The target is a phage tail protein from Pseudomonas, or perhaps one domain of it. The binder is a small protein of 65 residues. Every structure and every binding effect described here is computed; nothing has been measured in a laboratory.

Target sequence: MSAGTLIELDSEILKKGPFASGTVKSTIESRPDFESTRVIFRRISDSAIQIIGIMNDRHWEFIFKDNLTLGKYNIGAPEINNFIYVQTVQHDPDYDHVFIADPGSGGITVIKVDFVKGELEFDFKCTVTREGFPGTTTKTEGKVAVSGMQQTRQHPVHK

Starting binder sequence: MKNKKKYDLSLLEFDDGSLITVFTDKDDIVSFYNSHNQRISEDSEEFKEIYEIYIKLYEEMKKKL

The two are predicted to dock like this:
């Protein structure tokens, strides 16, 4: 395995965007339902696409390989890299609880995907576990429909 | 006094297209998740290899800025 590239994922995008169009909706067992129309949808590398749905102090984040096609993928498939739910602690705004989808606990169904046109739609169902707390799990399911993917130039251009 | 930060996320992308998710917590402790969404054990040789790659790439990135 050859060394490659480190990509920092700047958290300021959660506040400032640019934002795309669409929705991220889910149920999260024992938590209020999640519904967001404030979405990030962007290419972050030559091979990776990021989607974030933001609802107040909560967000879903998904990173997929751009070779994603129609059909079903299990959590743990190499095309699904980040599949996380994040909630900032109410009484400690500098501290997040991060929940990571469990390999083998479910998957997604890709209903629509065209990363040239910048469109993606999928359903999901899986269990997520709090990072660092392996007994803290919750069942989730949801639907994501996004468009207007940000297609930035990936060359380091400084002019 | 502590300067707590929201937890930071980075992505290691290798030449074969595989991705490793990198979490850095408030204490600068690094965790890695492989391309199958499995946590890489801190006691493993795999962790040691990935950590060395991460640190080298991180330092290179900061030099360019």
């Amino acid at each position: 395995m050859s060394a490659g590239t480190l990509i920092e994922l700047d958290s300021e995008i959660l506040k400032k965007g640019p934002f795309a169009s669409g929705t991220v909706k889910s149920t999260i067992e024992s938590r209020p339902d999640f519904e967001s129309t404030r979405v990030i949808f962007r290419r972050i590398s030559d091979s990776a696409i990021q989607i974030i749905g933001i609802m107040n102090d909560r967000h879903w984040e998904f990173i997929f390989k751009d070779n994603l096609t129609l059909g079903k993928y299990n959590i743990g498939a190499p095309e699904i890299n980040n599949f996380i739910y994040v909630q900032t602690v109410q009484h400690d705004p500098d501290y997040d609880h991060v929940f990571i989808a469990d390999p083998g606990s479910g998957g997604i169904t890709v209903i629509k995907v065209d990363f040239v046109k910048g469109e993606l739609e999928f359903d999901f169902k899986c269990t997520v576990t709090r990072e660092g707390f392996p007994g803290t799990t919750t069942k989730t399911e949801g639907k994501v429909a996004v468009s207007g993917m940000q297609q930035t130039r990936q060359h380091p251009v400084h002019k | 006094m502590k300067n707590k930060k929201k937890y930071d996320l980075s992505l290691l992308e290798f030449d074969d297209g595989s991705l490793i998710t990198v979490f850095t917590d408030k204490d600068d402790i690094v965790s890695f998740y492989n391309s199958h969404n499995q946590r890489i054990s801190e006691d493993s040789e795999e962790f040691k290899e990935i950590y060395e790659i991460y640190i080298k790439l991180y330092e290179e990135m900061k030099k360019k800025l």

The site centers on an exposed target strand, Thr5 to Leu9, with greasy residues such as Leu6 and Ile7. Around it lie a polar patch at Ser45 and Ser47, a hydrophobic patch at Ile84, Val98 and Ile100, the acidic Glu131, and a tail end containing Val157 and Lys159. The binder's first strand runs along the target strand, pairing through its backbone at Leu9, Leu11 and Glu13. Its second strand, its loops and its C-terminal helix cover the rest.

## Trial 1

The first edit is Leu9→Ile/Ser10→Phe/Phe23→Ile. On the binder's first strand, Leu9 pairs with and packs against target Leu9, while Ser10 makes only light contact. Phe23, on the second strand, covers Ile84, Val98 and Ile100.

The edit is predicted to be neutral, so the best design so far stays as it was. Phe10 now packs on Leu6, Ile7 and Glu8, but Ile23 keeps only Ile100. A gain in one place may be offsetting a loss in another.

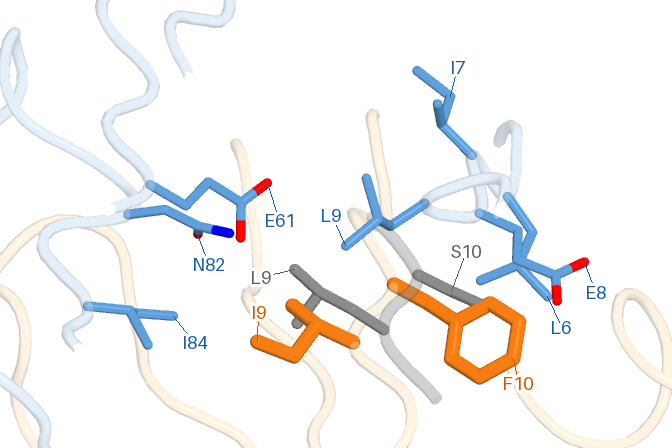
Leu9→Ile and Ser10→Phe beside target Leu6, Ile7, Glu8 and Ile84, with old side chains gray, new ones orange and target residues blue. Each close-up shows one of several predicted models, with close polar atoms joined by dashes; the text goes by what most predictions agree on, which may be fewer bonds.

## Trial 2

Next comes Lys5→Gly/Phe14→Leu/Met61→Leu/Lys64→Gln. Lys5, in the N-terminal loop, sits loosely near Asp94. Phe14 leans on Met1, helix residue Met61 covers Leu6 and Glu8, and Lys64 has no lasting contact.

This one outperforms in silico, and all four changes are carried forward. Leu61 now meets Val157 as well as Glu8, and Asp15 gains backbone pairing with Ala3. The contacts do not show which change matters most.

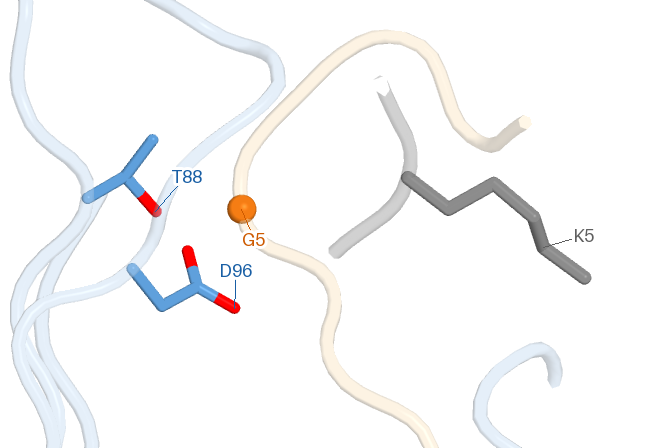
Lys5→Gly near target Thr88 and Asp96, with the old binder laid onto the new pose.

## Trial 3

Here the edit is Leu9→Ile/Ser10→Phe/Phe23→Ile/Leu61→Met. The first three positions are familiar from trial 1; Leu61 is the newly acquired helix residue on Glu8 and Val157.

No real change is expected in affinity, and the best design so far is kept. Phe10 again covers Leu6, Ile7 and Glu8, and Met61 holds Leu6 and Val157. However, Lys62 loses its salt bridge with Glu8, which may cancel some of the gain.

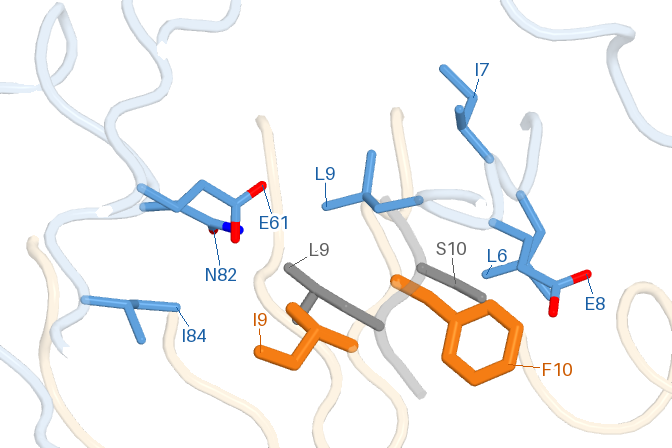
Leu9→Ile and Ser10→Phe against target Leu6, Ile7, Glu8 and Leu9.

## Trial 4

Now Ser10→Phe/Ser31→Ala/Tyr54→Phe. Ser10 lightly contacts the target strand, Ser31 sits at the margin near Glu131, and Tyr54 packs on Leu6 from the helix.

The combination is predicted to be beneficial and becomes the best design so far. Phe10 packs on Leu6, Ile7 and Glu8, while Phe54 keeps Leu6 without the tyrosine's hydroxyl. Extra nonpolar surface over a greasy strand plausibly helps, though the three changes are not separated.

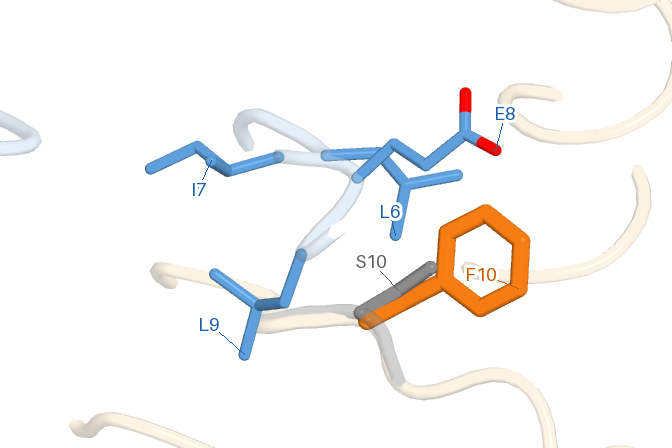
Ser10→Phe over target Leu6, Ile7, Glu8 and Leu9.

## Trial 5

The edit is Leu9→Ile/Phe23→Ile/Arg39→Lys. Leu9 packs on its target namesake, Phe23 on Val98 and Ile100, and loop residue Arg39 forms a salt bridge with Glu131.

It underperforms in silico, and none of it is kept. Lys39 preserves the salt bridge, and Ile9 even adds Ile84. Ile23, though, only grazes its old partners, so the smaller side chain is a likely contributor.

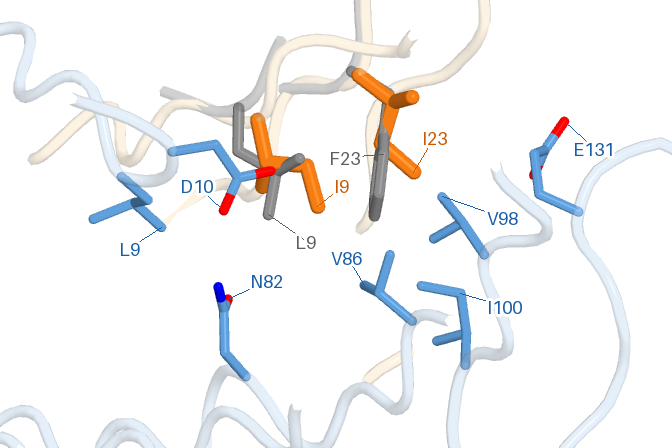
Leu9→Ile and Phe23→Ile near target Leu9, Val98, Ile100 and Glu131.

## Trial 6

This trial brings Leu12→His/Asn37→Ile/Lys56→Glu. Leu12 packs on Leu6 from the first strand. Asn37, in a loop, hydrogen-bonds through its side chain to the backbone of Ala101. Lys56 is on the helix, lightly touching Lys159.

The result is predicted to be deleterious, and the best design so far stands. His12 still reaches Leu6, and Ile37 trades its hydrogen bond for packing on Ile80. Placing a more polar ring against leucine may cost something, but the contacts do not settle it.

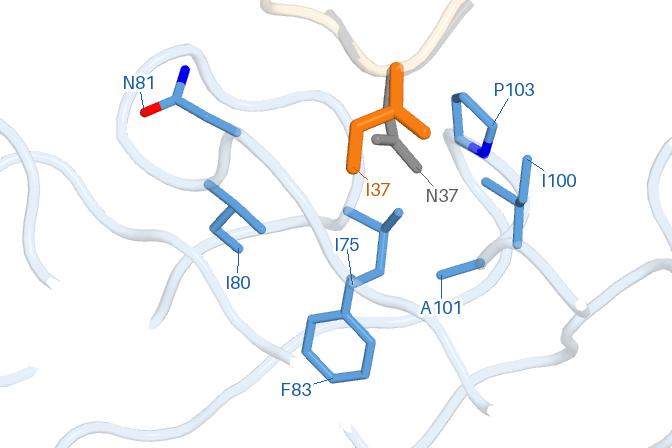
Asn37→Ile near target Ile80, Ala101 and Pro103.

## Trial 7

Consider Phe10→Ile/Leu14→Ile/Leu57→Phe. Phe10 covers Leu6, Ile7 and Glu8; Leu14 brushes Ala3 and Gly4; helix residue Leu57 packs on Gly4, Thr5 and Leu6.

The edit is expected to reduce affinity sharply, so it is dropped. Ile10 holds only Leu6, and Phe57 gives up Thr5. The smaller residue at position 10 probably covers less of the strand, though the loss cannot be pinned on it alone.

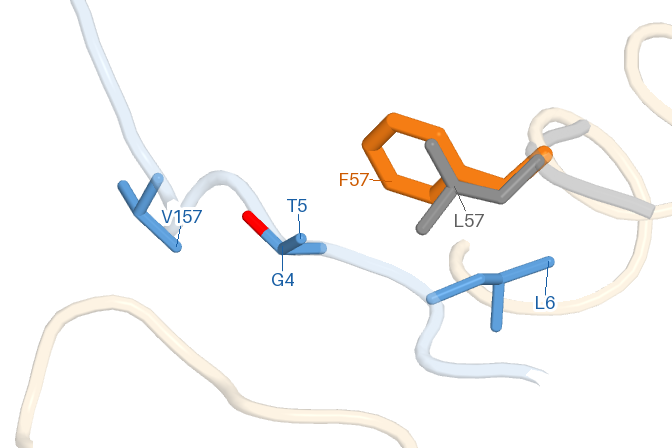
Leu57→Phe beside target Gly4, Thr5, Leu6 and Val157.

## Trial 8

The next edit is Tyr7→Pro/Asn37→Phe/Phe54→Val. Tyr7, in the N-terminal loop, packs on Val98 and Glu131. Asn37 bonds to the backbone of Ala101, and Phe54 sits on Leu6.

It is predicted to destabilize the complex, and the best design so far is unchanged. Phe37 gathers many contacts, including Ile75, Ile80 and Pro103. Even so, Pro7 leaves Val98 and Glu131, and Val54 merely grazes Leu6; losing those two aromatic contacts may outweigh the gain.

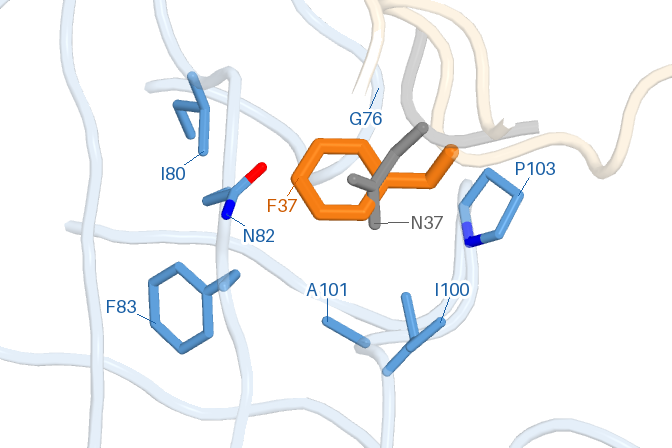
Asn37→Phe among target Ile80, Phe83, Ile100 and Pro103.

## Trial 9

On to Phe10→Arg/Glu13→Asp/Leu57→Phe/Tyr58→Val. Phe10 covers Leu6, Ile7 and Glu8. Glu13 pairs with Thr5 through its backbone and hydrogen-bonds to Ser45 and Ser47. Leu57 packs near Leu6, which Tyr58 only skims.

The outcome is worse in prediction, and all four changes are set aside. Arg10 gains a salt bridge with Glu8 but loses Ile7; the shorter Asp13 loses Ser47. The new charge pair apparently does not make up for what goes missing.

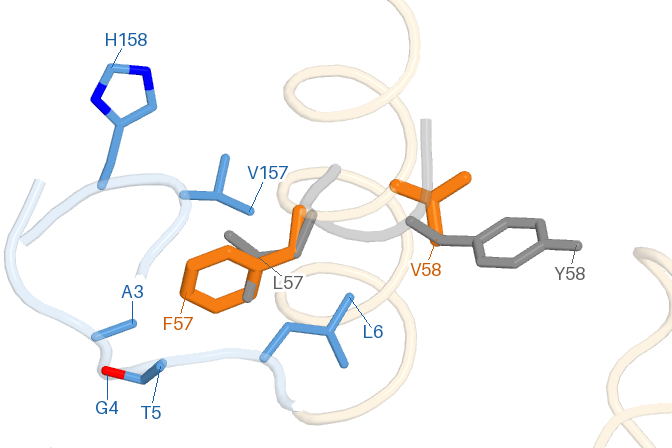
Leu57→Phe and Tyr58→Val near target Gly4, Leu6 and Val157.

## Trial 10

This edit is Lys4→Asp/Asn37→Leu/Lys56→Glu. Lys4, near the N-terminus, lightly touches Tyr95; Asn37 bonds to the backbone of Ala101; Lys56 is close to Lys159.

The predicted effect is neutral, leaving the best design so far in place. Leu37 exchanges its hydrogen bond for packing on Asn81, and Glu56 now packs on Lys159. Opposite charges there look favorable, but Asp4 ends up near the acidic Asp96, a possible offset.

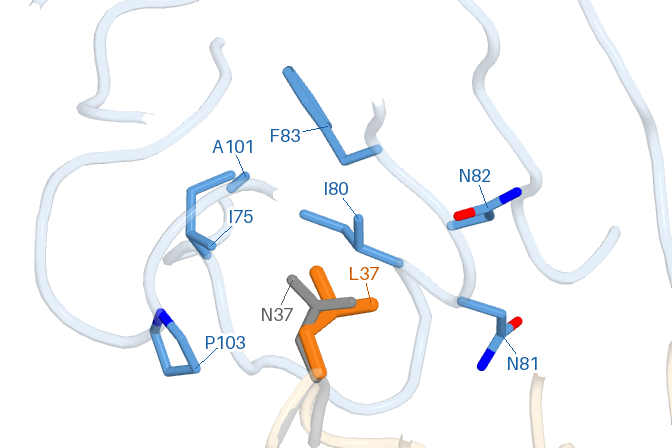
Asn37→Leu near target Ile80, Asn81, Ala101 and Pro103.

## Trial 11

Leu19→Phe/Gln38→Glu/Lys56→Asp is tried next. Leu19, on the second strand, packs on Lys65 and Asn81. Gln38 brushes Pro103 from a loop, and Lys56 again faces Lys159.

The edit is expected to enhance affinity, and the best design so far now carries all three changes. Phe19 spreads over Ser47, Ala48, Ile63, Lys65 and Asn81, while Asp56 packs on Lys159. A larger ring and an acid near a lysine both make sense here, but their shares are unknown.

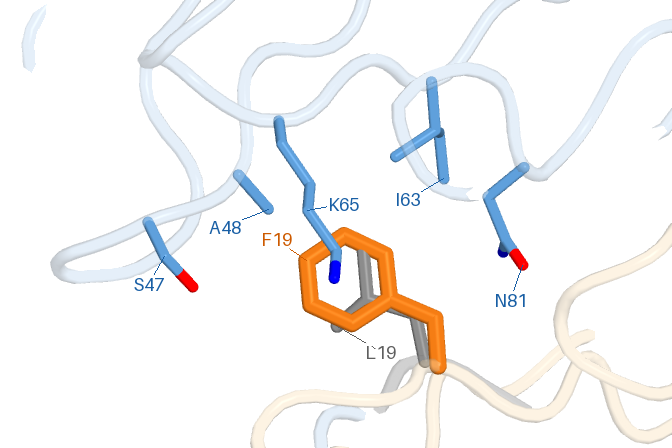
Leu19→Phe over target Ser47, Ala48, Ile63, Lys65 and Asn81.

## Trial 12

The edit reads Lys4→Arg/Glu13→Gln/Glu38→Asp/Leu61→Asp. Lys4 packs on Tyr95, Glu13 bonds to Ser45, Glu38 packs on Pro103, and Leu61 rests on Val157.

In silico, it underperforms and is not carried forward. Gln13 keeps Ser45 and adds Ser47, whereas Asp61 abandons Val157. Putting a charge where a greasy side chain met valine is a plausible cost, alongside weaker contacts at positions 4 and 38.

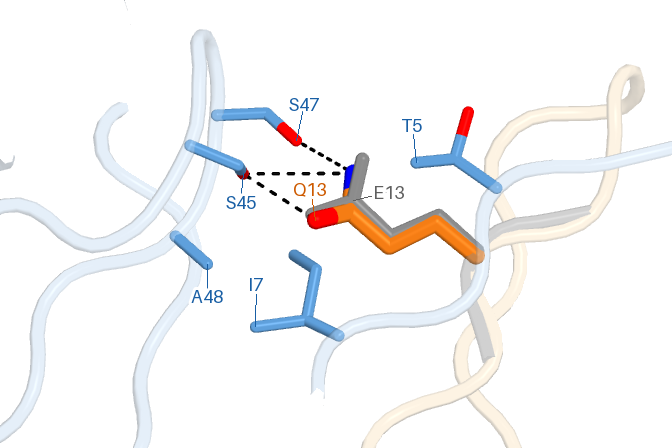
Glu13→Gln facing target Thr5, Ile7, Ser45 and Ser47.

## Trial 13

Then Tyr7→Thr/Lys26→Pro/Ile50→Leu. Tyr7 packs on Val98; Lys26, in a loop, and Ile50, on the helix, have no steady contact with the target.

The complex is predicted to be strongly destabilized, and the edit is rejected. Thr7 only skims Val98, consistent with a small side chain replacing a large aromatic one. The other two positions still make no contact, so their part in the drop stays unclear.

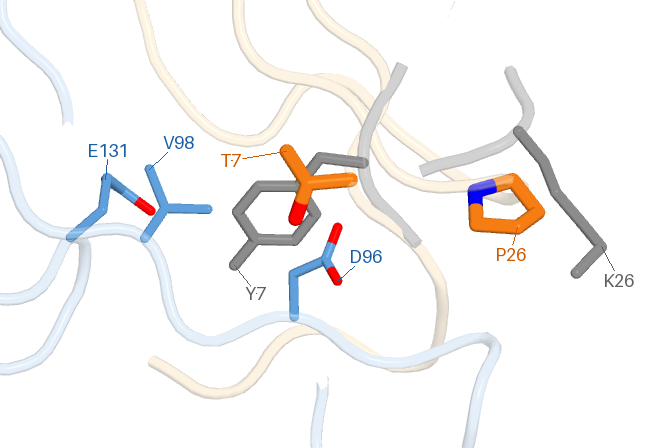
Tyr7→Thr and Lys26→Pro, with target Asp96, Val98 and Glu131.

## Trial 14

The edit under test is Met1→Phe/Asn37→Ser/Phe54→Leu/Gln64→Met. Asn37 bonds to the backbone of Ala101, and Phe54 packs on Leu6. Met1 has no steady contact, and Gln64 only skims Val157.

This is predicted to be highly deleterious, so the best design so far remains. Ser37 shifts to Pro103 without the old hydrogen bond, while Leu54 still packs on Leu6. These contacts do not explain so large a drop.

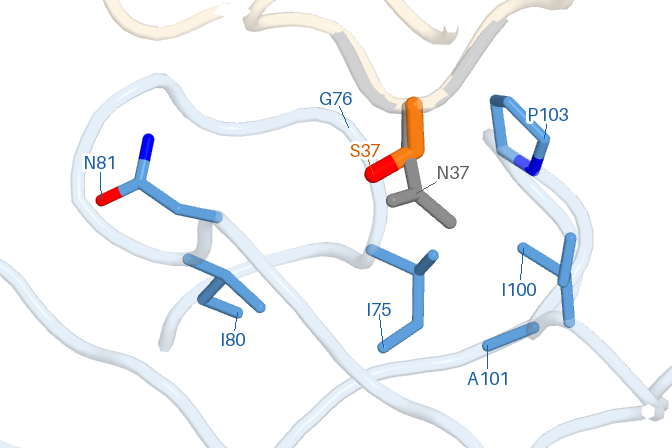
Asn37→Ser near target Ile80, Ala101 and Pro103.

## Trial 15

Now Leu11→Phe/Ala31→Val/Tyr33→Asp. Leu11 pairs with Ile7 and packs on it. Ala31 lies near Glu131, and Tyr33, on the third strand, packs on Ile100 and Glu131 and hydrogen-bonds to the latter.

The edit is expected to reduce affinity severely, and nothing is retained. The model does not settle on a trustworthy arrangement, so new contacts cannot be read. An acidic Asp33 near Glu131 would be expected to repel it, but that is only one candidate cause.

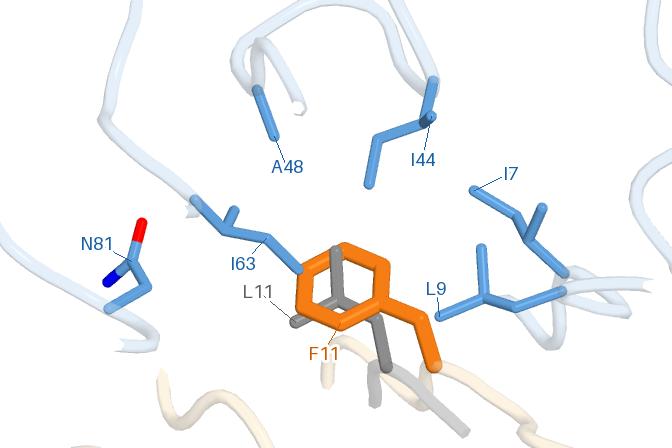
Leu11→Phe near target Ile7, Leu9, Ala48 and Ile63.

## Trial 16

The edit is Glu13→Gly/Phe23→Ile/Glu60→Ile. Glu13 packs on Ile7 and bonds to Ser45, Phe23 covers Ile84, Val98 and Ile100, and helix residue Glu60 packs on Val157.

It is predicted to be deleterious, and the best design so far is retained. Gly13 keeps only its backbone pairing, Ile23 barely meets the hydrophobic patch, and Ile60 stays on Val157. Shrinking two contacting side chains is a reasonable explanation.

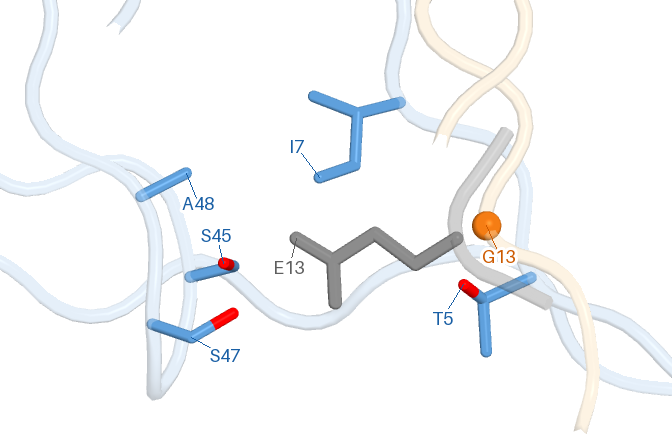
Glu13→Gly beside target Thr5, Ile7, Ser45 and Ser47.

## The final design

The overall best is the design from trial 11, predicted to be far better than the start, with a confidently modelled interface.

Final binder sequence: MKNKGKYDLFLLELDDGSFITVFTDKDDIVAFYNSHNERISEDSEEFKEIYEIFIDLYEELKKQL

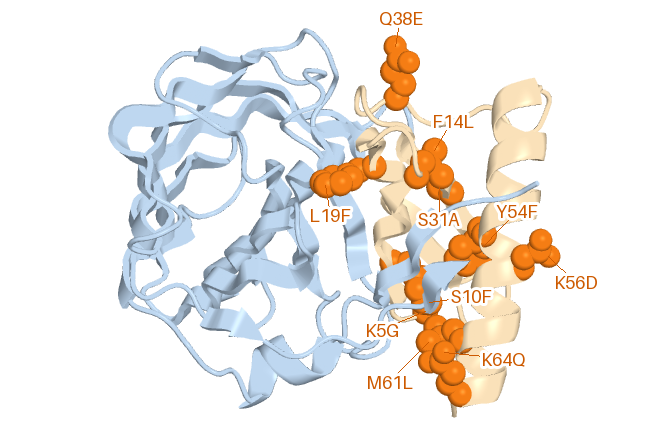
The whole final complex, with the target pale blue, the binder pale orange and the side chains that differ from the start shown as orange spheres.

## What this target wants

The predictions favor a binder strand that pairs with Thr5 to Leu9 through positions 9, 11 and 13, with side chains suited to each neighbor. Position 10 seems to want a large aromatic over Leu6 and Ile7; isoleucine and arginine both appear in losing combinations. Phenylalanine at 19 fits the winning set, and phenylalanine at 23 looks safer than isoleucine, which never comes out ahead. Glutamate at 13 is worth keeping near Ser45, since no replacement improves the design.

Tyrosine at 7 suits Val98, and tyrosine at 33 serves Ile100 and Glu131. On the helix, phenylalanine at 54 and leucine at 57 suit the greasy surface around Leu6, while position 61 favors an uncharged, nonpolar side chain by Val157. A positive charge at 39 answers Glu131, and an acid at 56 is reasonable near Lys159, though glutamate there brings no gain in its combinations.

Asparagine at 37 is best left alone: even replacements that add many contacts never produce a better design. Avoid trimming the large aromatics or putting charge on the greasy patches. Because every trial changes several residues together, these remain leanings, not isolated effects.